Q: The target is a SET domain-containing protein from Tremellales.

Target sequence: MTRALAHDSNPPPNWPEGIIYLTKCRLSPTFPTSLIPLISSNGRFLPRSIIHPSSVLIKRIDKVDHPAKGQNGLFAKGKIKPGILIIPYFGIIHATFTLDQSGSQSQSQSQSLSNSGKEGRDRNRVPYQDKDEHEDSDYDLSLLRISASEITNPFPGYHISIGIDAAHMGNAARFVNDYRGINDSGGPNAEFRLGKGENGELQMEIWSLPLKLNKKNRGNQVTAAAAATGISKGDEILVSYGKGWWGARNQGT

Starting minibinder: SEEELARRLRRRALREAEEADEAIEEGDRGRRRRLGLSEEEVDVLFRYLYPRSKKAAALLFKFYENGFSEENRRERRQFIRLLRRLA

A: All structures and outcomes here are computed predictions, not experimental measurements.

Q: What does F61K do in the binder's third helix?

A: It ranks far better than the start and becomes the incumbent. The binder's Phe61 rests against the target's Arg180. Lysine keeps that contact, adds a salt bridge to Asp178, and hydrogen-bonds to Ser240 and the Tyr241 backbone, so a charged tip seems to suit this polar site. The binder also shifts, pairing its Asp43 with Arg180.

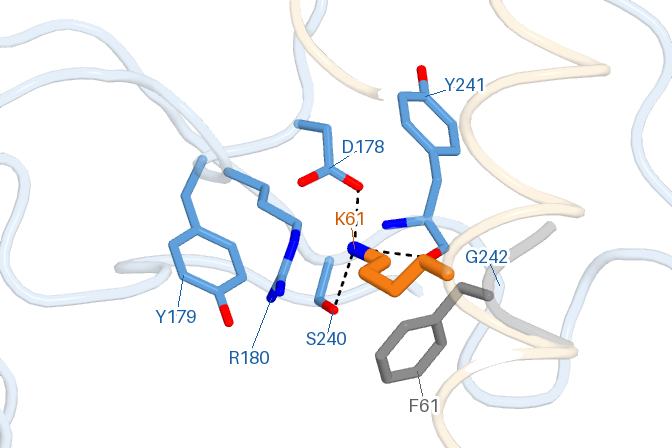
F61K near the target's Asp178, Arg180, Ser240 and Tyr241, with the old side chain gray, the new orange and target residues blue. In every panel, a dashed line is a polar contact in that particular model; the text counts only contacts that most of the models share.

Q: And K55R, in the same helix?

A: This variant scores far below the incumbent and is dropped. Both residues hydrogen-bond to the target's Asp140 backbone and, through their own backbone, to Asp138. The binder's Tyr50 even gains contact with Tyr241, so the contacts don't explain the decline.

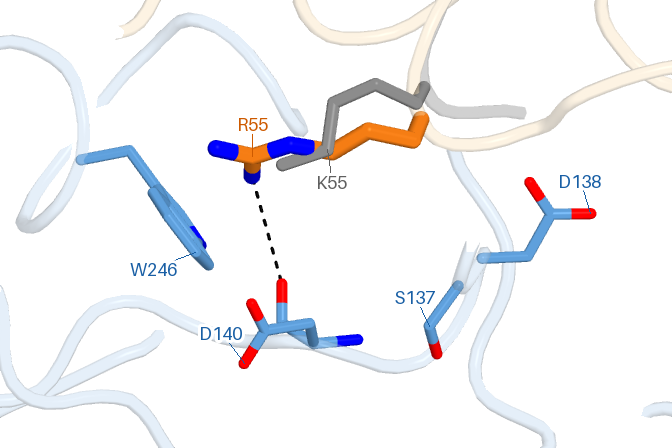
K55R beside the target's Asp138 and Asp140.

Q: What about R47W, K54N and Y64F together?

A: They rank far worse, with no reliable placement on the target. In the incumbent, Arg47 grazes the target's Pro67 and Gly181, Tyr64 makes no lasting contact, and Lys54 engages Gln71 and Asp138. Asparagine may be too short at 54, but the replacements' effects can't be separated.

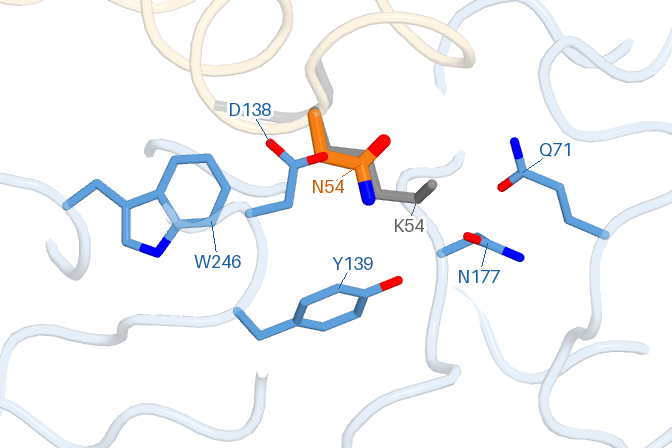
K54N laid onto the earlier pose, near the target's Gln71 and Asp138.

Q: How does D43Y fare, in the second helix?

A: It is predicted to bind far worse, and its position on the target is uncertain. The binder's Asp43 forms a salt bridge with the target's Arg180, which a bulky, neutral tyrosine presumably cannot make up for.

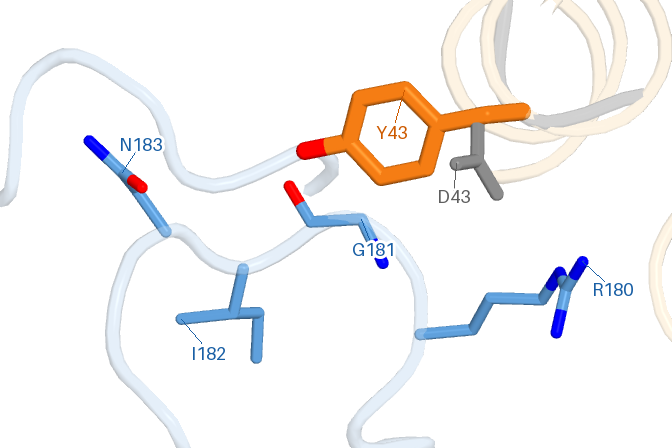
D43Y laid onto the earlier pose, near the target's Arg180 and Gly181.

Q: Suppose the charge at 61 is reversed, with K61E?

A: That is predicted to be strongly deleterious, leaving no dependable model of the complex. Glutamate would face the target's Asp178 with a like charge and could not donate lysine's hydrogen bonds, a likely reason for the drop.

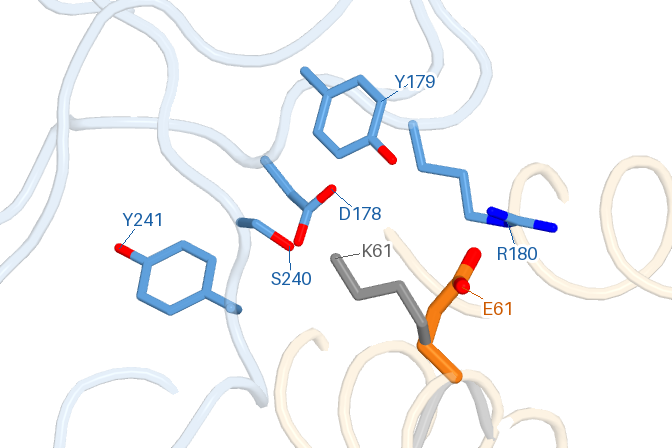
K61E laid onto the earlier pose, near the target's Asp178, Ser240 and Tyr241.

Q: What comes of R81I, in the fourth helix?

A: It scores far below the incumbent, and the binder finds no convincing placement. Its Arg81 lies along the target's Glu135 and forms a salt bridge with it. Short, nonpolar isoleucine probably suits this acidic loop poorly.

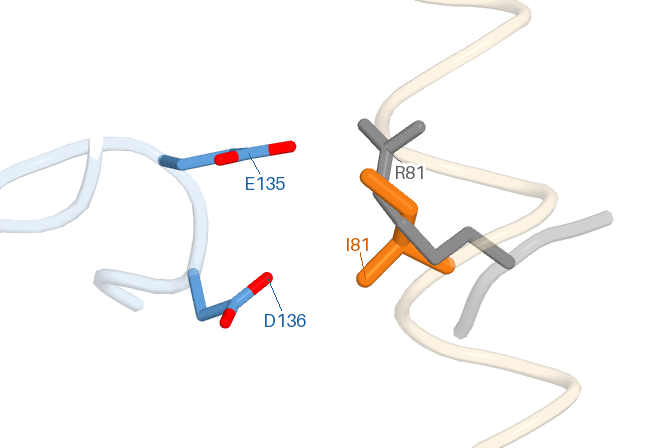
R81I near the target's Glu135 and Asp136.

Q: And R81I combined with K54R and L82K?

A: The combination also ranks far worse, with an unresolved binding arrangement. It alters the binder residues that meet the target's Gln71 and Asp138 (Lys54), Glu135 (Arg81) and Asp136 (Leu82). R81I is damaging alone, and putting lysine next door evidently doesn't rescue this variant.

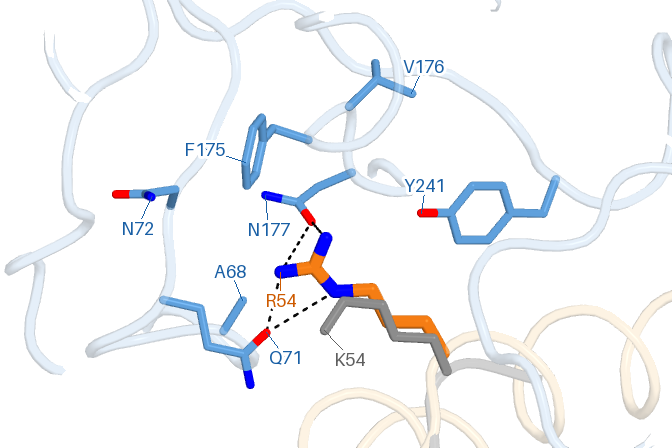
K54R near the target's Gln71, Val176 and Asn177.

Q: What happens with V42A, in the second helix?

A: The variant ranks worse. The binder's Val42 only brushes the target's Arg180, and alanine loses even that. The binder shifts, breaking its Asp43 salt bridge to Arg180 and its Lys61 links to Asp178 and the Tyr241 backbone. Some bulk at 42 may therefore steady the whole arrangement.

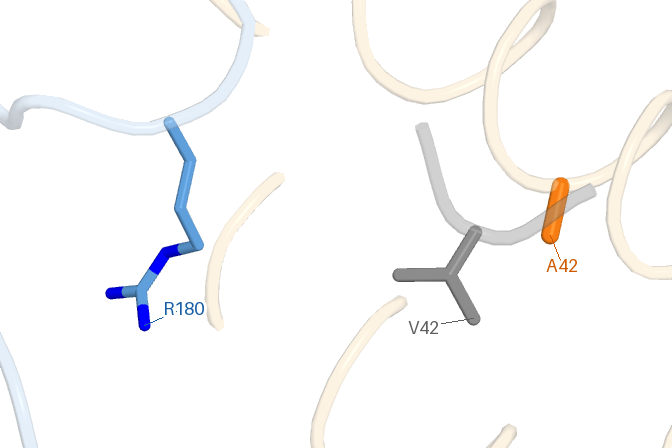
V42A beside the target's Arg180.

Q: How about Y50M, further along that helix?

A: Predicted binding is far worse. The binder's Tyr50 nestles against the target's Pro67, Ala68, Asn177 and Asp178, hydrogen-bonding to Asn177 and the Asp178 backbone. Methionine touches Pro67 and Tyr241 but loses those bonds. The binder moves, gaining hydrogen bonds to Gln71 and Asn177 while its Lys61 lets go of Tyr241. Tyrosine's ring and hydroxyl seem to fit this site together.

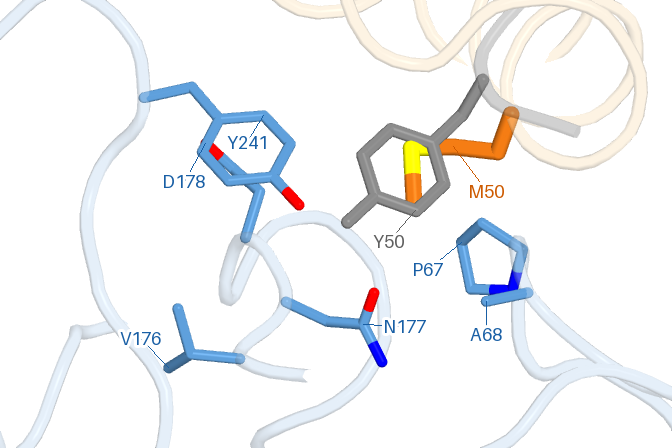
Y50M among the target's Pro67, Ala68, Asn177 and Asp178.

Q: What does K54R do alone?

A: It scores below the incumbent. Arginine keeps lysine's contacts with the target's Asp138 but loses the hydrogen bond to Gln71. Elsewhere the binder gains packing against Pro67 and Tyr241, while its Lys61 slips off Arg180. Lysine's compact tip may matter here as well as its charge.

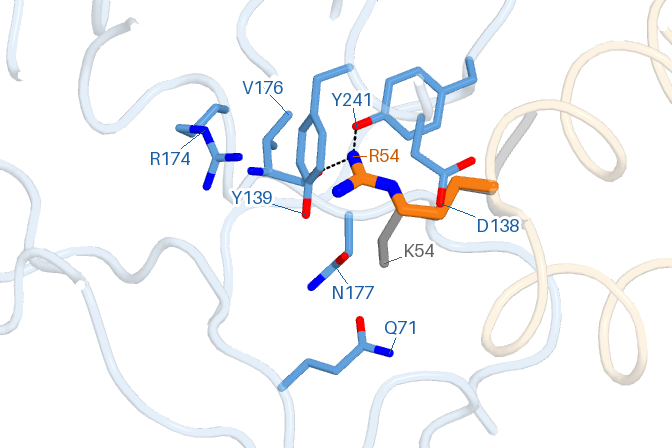
K54R near the target's Gln71 and Asp138.

Q: What about V42F, K55R and A58I together?

A: This variant ranks better, and all three replacements enter the incumbent. Phe42 lies against the target's Arg180, which valine only skims. Arg55 keeps its backbone bond to Asp138 and leans on Asp138 and Trp246, though the bond to Asp140 goes. Ile58 extends alanine's contact with Tyr241 to Trp246, while the binder's Lys61 stops packing against Arg180. Fuller packing plausibly helps, but this comparison can't divide the credit.

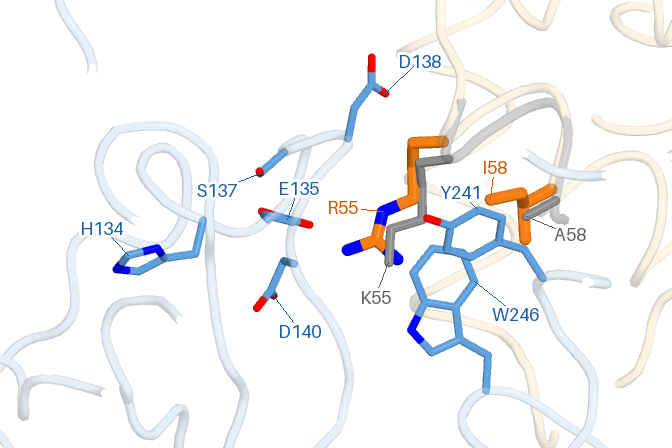
K55R and A58I near the target's Asp138, Tyr241 and Trp246.

Q: And if I58A reverses one of those?

A: The result scores far below the new incumbent, so isoleucine stays. Alanine here holds neither of the target's rings, Tyr241 and Trp246, although the binder's Tyr50 picks up Tyr241. This isolates Ile58 as important alongside Phe42 and Arg55, probably because its branched, nonpolar side chain fills the space against those rings.

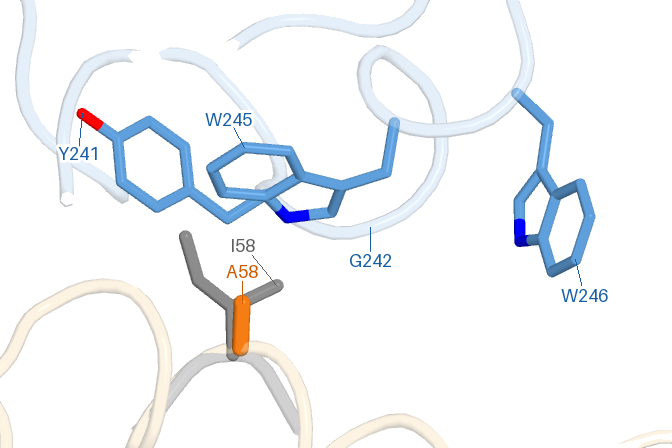
I58A facing the target's Tyr241 and Trp246.

Q: How do E39Q, R47N and Y50R fare as a set?

A: They are predicted to be strongly deleterious. Gln39 loses a faint contact with the target's Arg180, and residue 47 moves from Gly181 to Arg180. Arg50 gains a salt bridge to Asp178 but gives up tyrosine's contacts with Ala68 and Asn177. Meanwhile the binder's Lys61 and Asp43 lose their salt bridges. Arg50 may be competing with Lys61 for Asp178, though no single replacement can be blamed.

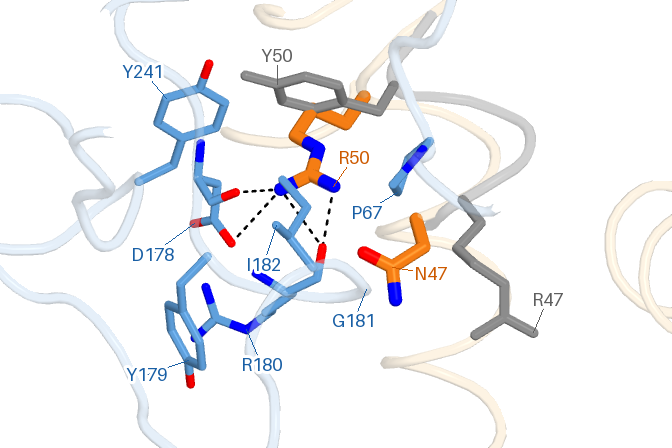
Y50R and R47N near the target's Pro67, Asp178, Arg180 and Gly181.

Q: What about F46W, in the second helix?

A: It scores above the incumbent and takes its place. Like phenylalanine, tryptophan lies against the target's Asp178 and Arg180, and it adds a hydrogen bond to the Arg180 backbone. Its ring NH likely supplies a polar anchor without sacrificing aromatic packing.

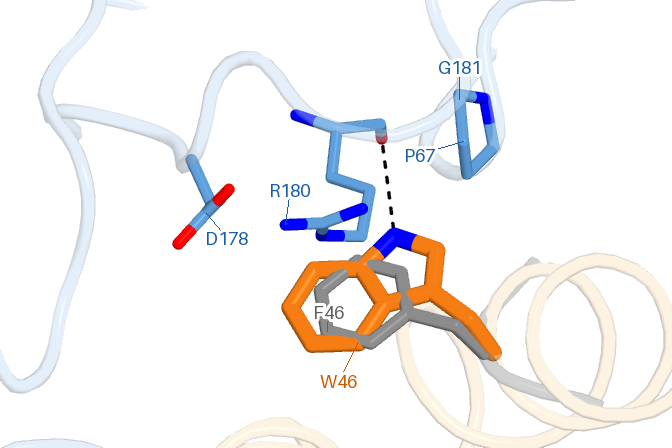
F46W against the target's Asp178 and Arg180.

Q: And K62R, in the third helix?

A: It is predicted to be neutral, so lysine stays. The binder's Lys62 has no persistent target contact, and arginine just reaches the target's Trp246, apparently too lightly to matter.

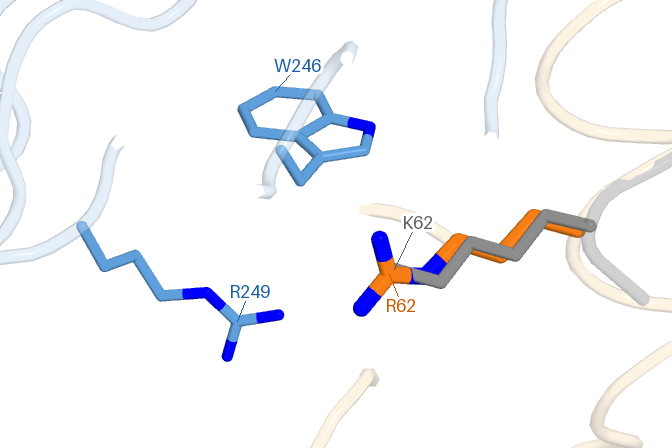
K62R near the target's Trp246 and Arg249.

Q: Which design ranks best overall?

A: The one carrying V42F, F46W, K55R, A58I and F61K. It ranks far better than the start, and its interface is predicted with confidence.

Final sequence: SEEELARRLRRRALREAEEADEAIEEGDRGRRRRLGLSEEEFDVLWRYLYPRSKRAAILLKKFYENGFSEENRRERRQFIRLLRRLA

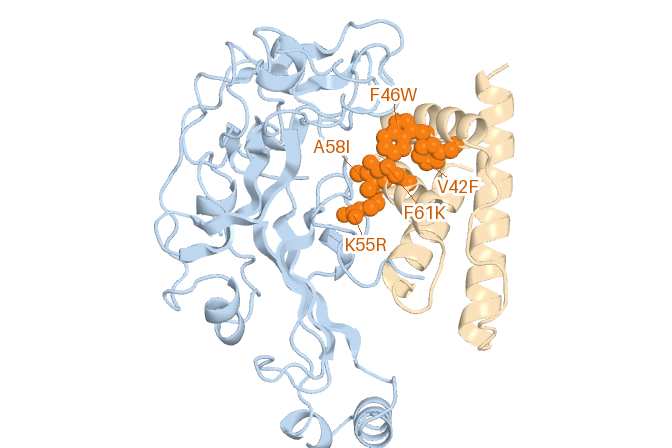
The final complex, with the target pale blue, the binder pale orange and side chains that differ from the start as orange spheres.

Q: What does this target want from a binder?

A: Around the target's Asn177, Asp178 and Arg180, the predictions favor aromatic side chains that also hydrogen-bond: tyrosine at binder position 50 and tryptophan at 46. They favor lysine at 61, reaching Asp178, Ser240 and Tyr241, and lysine at 54, reaching Gln71. Nonpolar bulk at 58 suits the target's Tyr241 and Trp246. Near its Arg180, aspartate is preferred to tyrosine at 43, and position 42 seems to need more than alanine.

The target's acidic Glu135 and Asp136 are met by the binder's Arg81 and Arg85, and its Arg145 by the binder's Glu75, though of these only position 81 is varied.

The predictions disfavor negative charge at 61, isoleucine at 81, losing the ring at 50, and shrinking 42 or 58. Even swapping lysine for arginine needs care: it is neutral at 62, deleterious at 54, and at 55 appears in a better variant only with Phe42 and Ile58.